# A helical minibinder on the loops of a bacterial cell surface protein

The surface covered by this binder, on a bacterial cell surface protein, consisted mostly of loops rich in aromatic residues and prolines. Beside them ran a strand offering exposed backbone and a glutamate.

Target sequence: MPKTDINVIKNQSKSILNSKLIATVNVGVNPTAMAITSDSTKLYVANGNNYGIAGSDTVTLIDLKTFMPILTISSGTFNQPYTVTLSKDETKAYVTNSNAATISIIDTATNQVTGTIDGFNGPSGMVITPDGTKAYVNNYGASTAIPSGSGNTVSVVDLVGEKIIEEITLSEYTQAAAPAAIAISPKGDFVYTANYTNGEPWQGTLSKISTVTNTVVDTIGGAPFLASSPFLFGMFAIKFDASGKFAYLTNFGSNNFAPYGTTVCVIDLEQKTQSALIELGIQPSGFDITPDGLYGFVSNYNTLYSSGAPNYTGLTAGQGTVNIIDLATNLLVPITINVGQSPGAILMSPDGKYAFVSNYTANTVSVISVYGE

Starting binder, 75 residues: MLEKIKEALKKAPEVKTDEEFEEFTAEIFKLLKEAREEIDKMPDSDEKFENEFELDELRAEYYEIYKRLWHMLHS

Predicted structure:
């Protein structure tokens, strides 16, 4: 008797169905990826480049107690910041400069840049080994270079010495894997890159890297739309489940051409098979999993070049949205959350209370209460 | 060449098994690739652009068919 009433009350007061937007935070220009302190109190937001516009090439620090920006970090070393990654002890923040050859190093005690790590090729992401001593950085290639997406390597970084110690070539069969996203397995024994061929959605692959040998030990995909291959193209994010048995990949697709991406692919990594294909909004982009492992939050970027005309010059940003996947069933929770325009990244707070969504075109971060508080 | 893709797509209702799905997708993928190669040989022209546009529409149609068949076979 009391148990039934308690369960109804619990469902109404704390339910994923109550997930909602609670704040919108102004940041710099073209925000991309984010990093959050383990105590859930501070958020670092990478702001990209929109040449000649104030607020370009910065990192915004947000106080998560107030949801207010409290600092804009500027440095002459920034050149199209794309990701921010905290060191395991959180004494440093690493900023990838995607239109350069460097990663900038922020001392988190002062929030000032103290140096760079050099030798990259348009670095776009970074993952740190569980012991905090090494990082793997995917070299996408400079985003403004011609051709864009020319990178084919992962750099291994000694974080103690703050230098590149090894380069891993992703494919001997192509010069440009264009590794757009990177993830490390929960045990730290494998790194995966999601390889996005710029303008060619037909060739999405995952490269599996052993962190013991620093070699590519396997490749998954490469023939999207074949039944024998996972349905991978134009991938924007990759995330493991807590077990490391499944990977979730957002099929962003293209800004310019049909088909636009509308799916998340779930890969059983042992079988190398597509275990689910989850249909969502247009251009699934950012993805993160709640700390309890129950839900995946996915942003839908929904930003297309105007018309199909070959000489169009602008983007038309539609309504950015977030979908939520019940990871036990791989079905959508029946709600859609409106956020800002061009949401490109999602990050869950470690305390499980919030999801943060960077809105690239809107120059904001959306704050979602996971359970509607 | 684009007509061959259209004819092959009409076979979608005949797909009932994983093996038939593999055969269907292999045929479409081959035809899409061949069409892309033929269009790339064309000189820049309105005709080339029109063929590129139609190929993109056929890819989008195939994408929807693929998703429907995949869910039918793996539901």
């Amino acid at each position: 008797m009391p148990k039934t009433d308690i369960n109804v009350i619990k469902n109404q007061s704390k339910s994923i169905l109550n997930s909602k937007l609670i704040a919108t935070v102004n940041v710099g220009v073209n925000p991309t990826a984010m990093a959050i302190t383990s105590d859930s109190t501070k958020l670092y937001v990478a702001n990209g480049n929109n040449y000649g516009i104030a607020g370009s090439d910065t990192v915004t620090l947000i106080d998560l107690k107030t949801f207010m920006p409290i600092l804009t970090i500027s440095s002459g070393t920034f050149n199209q910041p794309y990701t921010v990654t905290l060191s395991k002890d959180e004494t440093k923040a690493y900023v990838t400069n995607s239109n350069a050859a460097t990663i900038s190093i922020i001392d988190t005690a002062t929030n000032q840049v103290t140096g760079t790590i050099d030798g990259f090729n348009g670095p776009s992401g970074m993952v740190i080994t569980p012991d905090g001593t090494k990082a793997y950085v995917n070299n996408y290639g400079a985003s403004t270079a011609i051709p864009s997406g020319s990178g084919n390597t992962v750099s291994v970084v000694d974080l103690v010495g703050e230098k590149i110690i090894e380069e891993i070539t992703l494919s001997e069969y192509t010069q440009a894997a264009a590794p757009a996203a990177i993830a490390i397995s929960p045990k730290g024994d494998f790194v995966y890159t999601a390889n996005y061929t710029n303008g060619e959605p037909w060739q999405g692959t995952l490269s599996k890297i052993s962190t013991v040998t620093n070699t590519v030990v396997d490749t998954i995909g490469g023939a999207p739309f074949l039944a024998s291959s996972p349905f991978l193209f134009g991938m924007f994010a990759i995330k493991f489940d807590a077990s490391g048995k499944f990977a979730y990949l957002t099929n962003f697709g293209s800004n310019n051409f049909a088909p636009y991406g509308t799916t998340v692919c779930v890969i059983d990594l042992e079988q190398k098979t597509q275990s689910a294909l989850i249909e969502l909004g247009i251009q699934p982009s950012g993805f993160d999993i709640t700390p309890d492992g129950l839900y995946g939050f996915v942003s839908n970027y929904n930003t297309l070049y105007s018309s199909g005309a070959p000489n169009y010059t602008g983007l038309t940003a539609g309504q950015g949205t977030v979908n939520i996947i019940d990871l036990a069933t791989n079905l959508l929770v029946p709600i859609t959350i409106n956020v800002g325009q061009s949401p490109g990244a999602i990050l869950m707070s470690p305390d499980g209370k919030y999801a943060f969504v960077s809105n690239y075109t809107a120059n904001t971060v959306s704050v979602i209460s996971v359970y509607g508080e | 060449m684009l007509e061959k893709i259209k004819e092959a797509l009409k076979k979608a209702p005949e797909v009932k098994t994983d093996e038939e799905f593999e055969e269907f997708t292999a045929e479409i993928f081959k035809l899409l690739k061949e069409a892309r190669e033929e269009i790339d040989k064309m000189p820049d022209s309105d005709e080339k652009f029109e063929n590129e546009f139609e190929l993109d529409e056929l890819r989008a149609e195939y994408y929807e068919i693929y998703k429907r068949l995949w869910h039918m076979l793996h539901s």

No experiment stands behind the structures or the binding outcomes described here; both are computed predictions.

At the start, the binder's second helix lay against the target loop carrying Leu226 and Ala227. Its third helix stretched from target Pro310, past Phe225 and Phe231, to the strand running from Gln274 to Glu279. Each mutant was made from the parent sequence, meaning the best design up to that point, and compared with it.

## Tyr63 to Asn

The Tyr63 to Asn mutant was predicted to be a far weaker binder than the parent sequence and was set aside. From the third helix, the tyrosine had nestled among target Phe225, Phe231, Phe233 and Pro259, hydrogen bonding to both the backbone and side chain of Thr262. Asparagine can form hydrogen bonds, but it was probably too short to reach that partner or fill the aromatic hollow. The mutant could not be placed reliably on the target, so this reading rested on the old contacts.

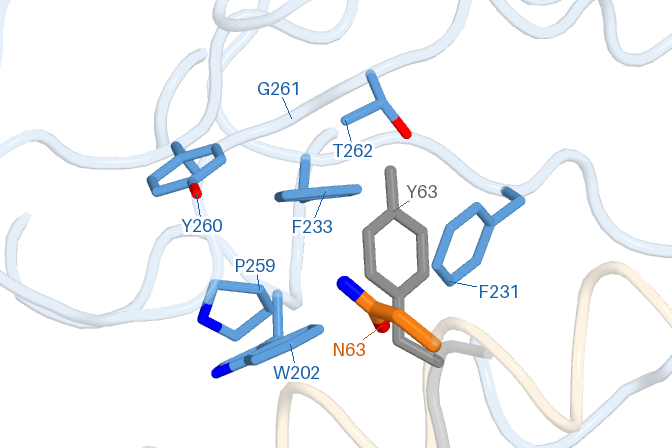
Binder Tyr63 (gray) to Asn (orange), with target residues in blue, including Phe231, Phe233, Pro259 and Thr262. Only one of the repeated predictions is pictured each time, with dashes for its possible hydrogen bonds; some don't hold up in repeat predictions, and the text doesn't count them.

## Trp70 to Leu

Trp70 to Leu in the binder produced much looser predicted binding, and the parent sequence stood. The indole, near the end of the third helix, had covered the target strand from Gln274 through Leu277. No trustworthy arrangement emerged for the leucine mutant. Hydrophobic character alone was apparently insufficient: a small branched side chain cannot span a strand as a broad, flat ring can.

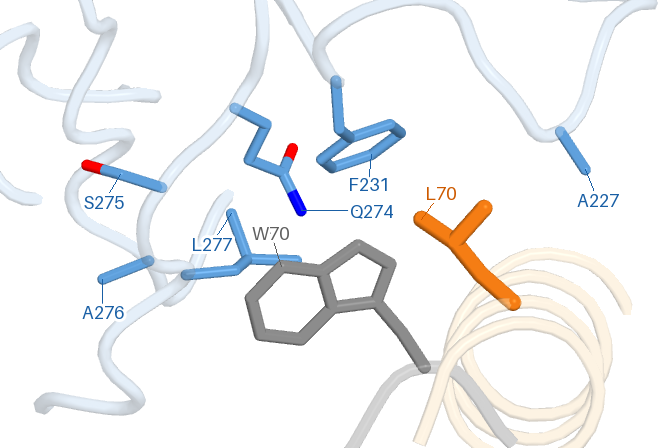
Binder Trp70 to Leu beside target Gln274, Ser275, Ala276 and Leu277.

## Glu22 to Ala, Phe29 to Ile and Tyr66 to Glu

With Glu22 to Ala, Phe29 to Ile and Tyr66 to Glu together, modelled binding trailed that of the parent sequence badly, and none was kept. On the second helix, Glu22 had touched target Ala227, and Phe29 had met Ala223 and Leu226. On the third, Tyr66 had rested against target Phe225, Phe231 and Leu277. Burying a carboxylate among those nonpolar residues would likely be costly, but the mutant's placement was uncertain and no swap could be blamed individually.

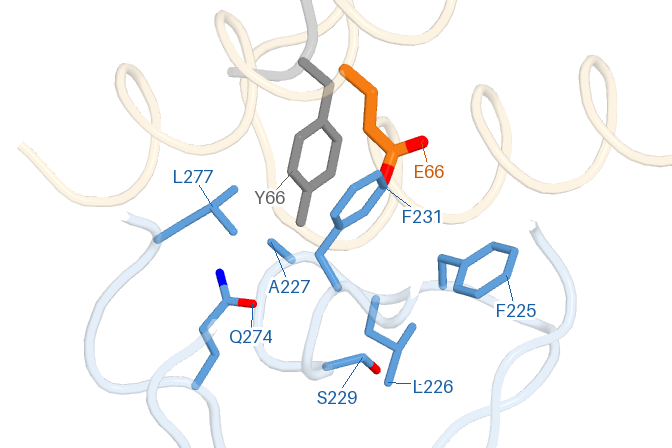
Binder Tyr66 to Glu among target Phe225, Phe231, Gln274 and Leu277.

## Thr25 to Leu

Thr25 to Leu was predicted to leave binding about unchanged, so the parent sequence stayed. The threonine, on the second helix, had contacted target Leu226 and hydrogen bonded to the backbone of Ala227. Leucine leaned on Phe225 instead, while binder Glu22 took over both of the threonine's contacts. Binder Asp18 also reached target Ala227, and binder His71 lost its bond to the backbone of target Leu277. Gains and losses seem to have roughly cancelled.

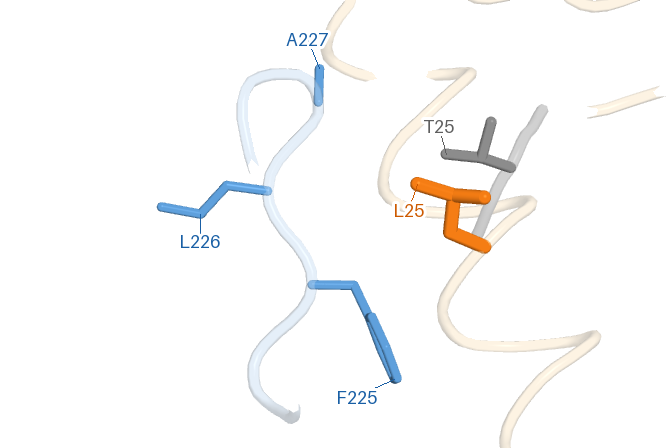
Binder Thr25 to Leu beside target Phe225, Leu226 and Ala227.

## Asp18 to Leu, Thr25 to Leu and Asp56 to Asn

The mutant combining Asp18 to Leu, Thr25 to Leu and Asp56 to Asn was the stronger binder by prediction and became the parent sequence. On the second helix, Leu18 met target Ala227 where the aspartate had made no lasting contact, while Leu25 only grazed that loop. On the third, Asp56 had brushed target Phe257 and Ala258, and Asn56 settled against Ala258. Binder Phe29 gained target Gln203 and Phe225, though binder Tyr63 lost Pro259.

Removing charges beside nonpolar loops may have helped. Since Leu25 alone had been neutral, the gain presumably involved at least one of its companions.

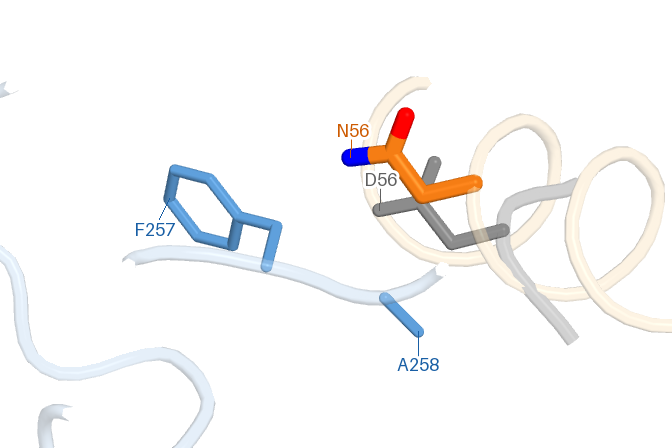
Binder Asp56 to Asn beside target Phe257 and Ala258.

## Ala60 to Ile

Ala60 to Ile gave far looser computed binding than the parent sequence and was dropped. The alanine, midway along the third helix, had sat against target Pro259. Isoleucine touched Ala258 as well, but binder Leu32 lost contact with target Trp202. A methyl group may have been all that fitted comfortably here, with the branched side chain acting as a wedge despite its added contact.

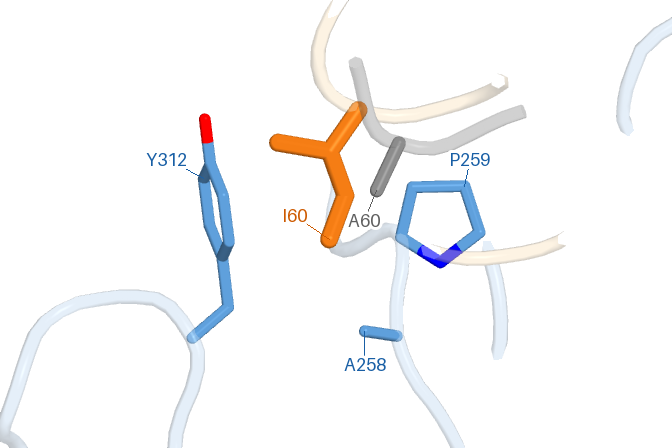
Binder Ala60 to Ile with target Ala258, Pro259 and Tyr312.

## Leu32 to Ala, Asn56 to Leu and Arg59 to Pro

Predicted binding by the mutant carrying Leu32 to Ala, Asn56 to Leu and Arg59 to Pro fell far behind that of the parent sequence, which was retained. The contacts explained little. Ala32 still met target Trp202, position 56 moved from target Ala258 to Phe257, and Pro59 touched target Trp202 and Pro259 as the arginine had. Proline lacks the amide hydrogen that a helix needs and may have strained the third helix, although its effect was not isolated.

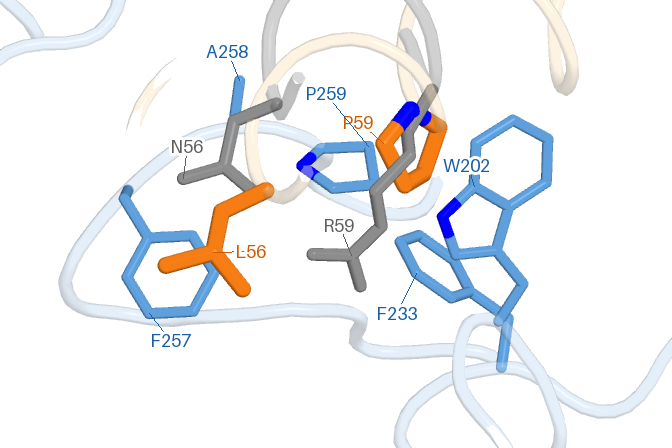
Binder Arg59 to Pro and Asn56 to Leu with target Trp202, Phe257, Ala258 and Pro259.

## Arg36 to His

In the calculations, Arg36 to His left binding much as it was, and the swap was not carried forward. The arginine, on the second helix, had only skimmed target Glu200. Histidine lay against Pro201, and binder Phe29 and Lys33 picked up target Glu200. These contacts, probably at the rim of the site, seemed to be worth little.

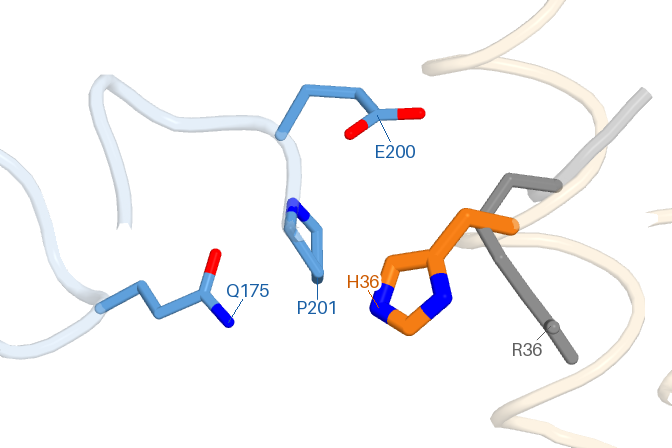
Binder Arg36 to His near target Gln175, Glu200 and Pro201.

## Tyr62 to Phe

The Tyr62 to Phe mutant was modelled as the stronger binder and replaced the parent sequence. The tyrosine, on the third helix, had touched target Trp202 and Phe231; phenylalanine kept only Phe231 in this model, so the contacts did not account for the gain. The hydroxyl had no hydrogen bond to the target in the parent sequence, and removing it may have spared the cost of burying a polar group among aromatic rings.

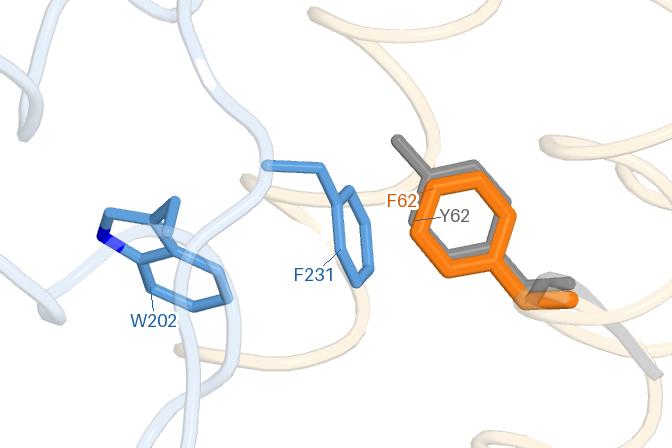
Binder Tyr62 to Phe beside target Trp202 and Phe231.

## Phe29 to Tyr

Phe29 to Tyr produced about equivalent predicted binding, and the parent sequence kept its phenylalanine. That ring had lain against target Trp202 and Phe225, whereas tyrosine contacted Ala223. The partners of this second-helix position had already varied between models, suggesting enough room to accommodate a hydroxyl.

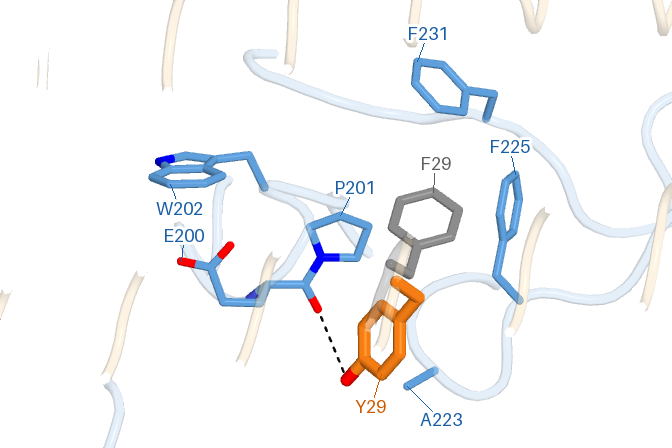
Binder Phe29 to Tyr with target Trp202, Ala223 and Phe225.

## Glu22 to Tyr

Computed binding by the Glu22 to Tyr mutant lagged far behind that of the parent sequence, and the swap was discarded. Glutamate had contacted target Leu226 and Ala227 and hydrogen bonded to the latter's backbone. Tyrosine met Ala227 and Ser228 without that bond, and the binder shifted on the target. Binder Phe21 came away from target Ala227, and binder Leu25 and Tyr66 from target Phe225. The bulky ring seems to have displaced its neighbors as well as removing a polar anchor.

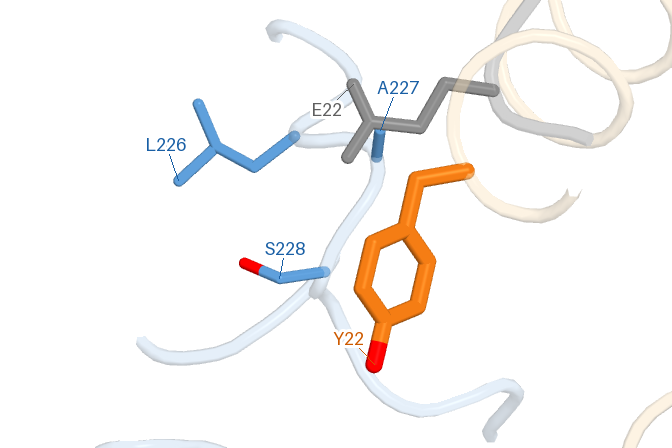
Binder Glu22 to Tyr beside target Leu226, Ala227 and Ser228.

## Glu22 to Asp

Glu22 to Asp was predicted to strengthen binding and entered the parent sequence. Aspartate gave up some packing against target Ala227 but preserved the backbone hydrogen bond and the Leu226 contact. Binder Leu25 now reached target Leu226 too, and binder Trp70 hydrogen bonded to the backbone of target Ala227. Presenting the same carboxylate on a shorter arm probably let both helices sit more snugly around this loop.

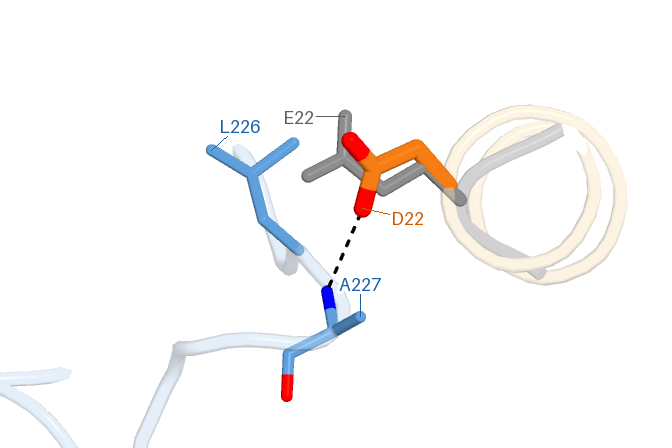
Binder Glu22 to Asp beside target Leu226 and Ala227.

## Phe49 to Trp, Leu55 to Asn and Tyr66 to Trp

Built with Phe49 to Trp, Leu55 to Asn and Tyr66 to Trp, this mutant was expected to bind far more weakly than the parent sequence and was rejected. Position 49 lost its hold on target Pro310. Tyr66 had contacted target Phe225, Phe231 and Leu277 and hydrogen bonded to Gln274; tryptophan retained only Phe231 and added Trp202. Binder Leu32 and Tyr63 also lost target Trp202 and Thr263, respectively. Position 55 made no consistent target contact either way, but asparagine could have destabilized the third helix. Any of these swaps might have contributed.

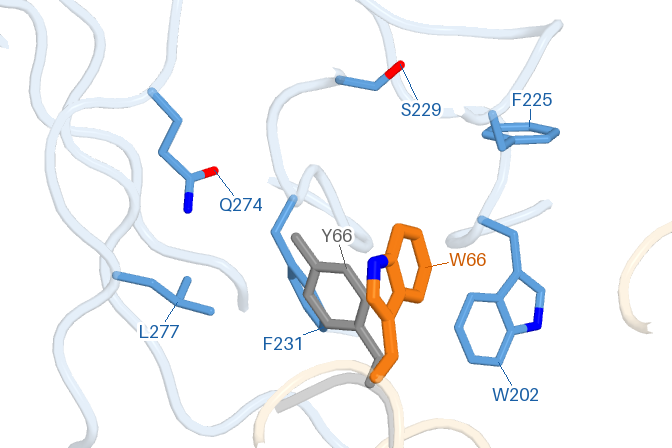
Binder Tyr66 to Trp among target Trp202, Phe225, Phe231, Gln274 and Leu277.

## What this target wants from a binder

The best design carried Asp18 to Leu, Glu22 to Asp, Thr25 to Leu, Asp56 to Asn and Tyr62 to Phe. It was predicted to bind far better than the start, with a confidently modelled interface.

Final binder: MLEKIKEALKKAPEVKTLEEFDEFLAEIFKLLKEAREEIDKMPDSDEKFENEFELNELRAEFYEIYKRLWHMLHS

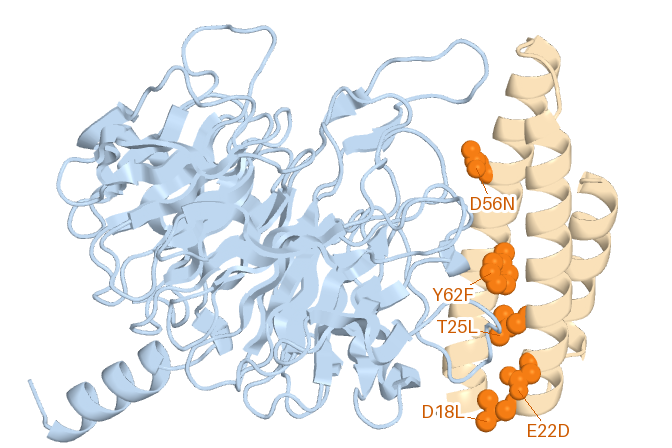
The final complex, with the target pale blue, the binder pale orange and side chains that differ from the start as orange spheres.

The predictions favored an aromatic face on the binder's third helix. The clearest cases were Tyr63, which combined ring packing with hydrogen bonds to target Thr262 and Thr263, and Trp70, which covered the strand. Phenylalanine was preferred to tyrosine at 62. Binder Tyr66 looked well matched to its hydrophobic site, though it was only changed alongside other residues. Binder Lys67 and His71 supplied polar partners for target Glu279 but were never varied.

Close to the target's loops, the predictions favored compact side chains: alanine at binder position 60 and a hydrogen-bonding aspartate at 22. Leucines at 18 and 25 with asparagine at 56 helped as a set, while 29 tolerated tyrosine and 36 histidine. The models argued against shrinking the aromatic anchors or adding bulk at 22 or 60. Less certainly, because those swaps came in groups, they also disfavored glutamate or tryptophan at 66 and proline within the third helix.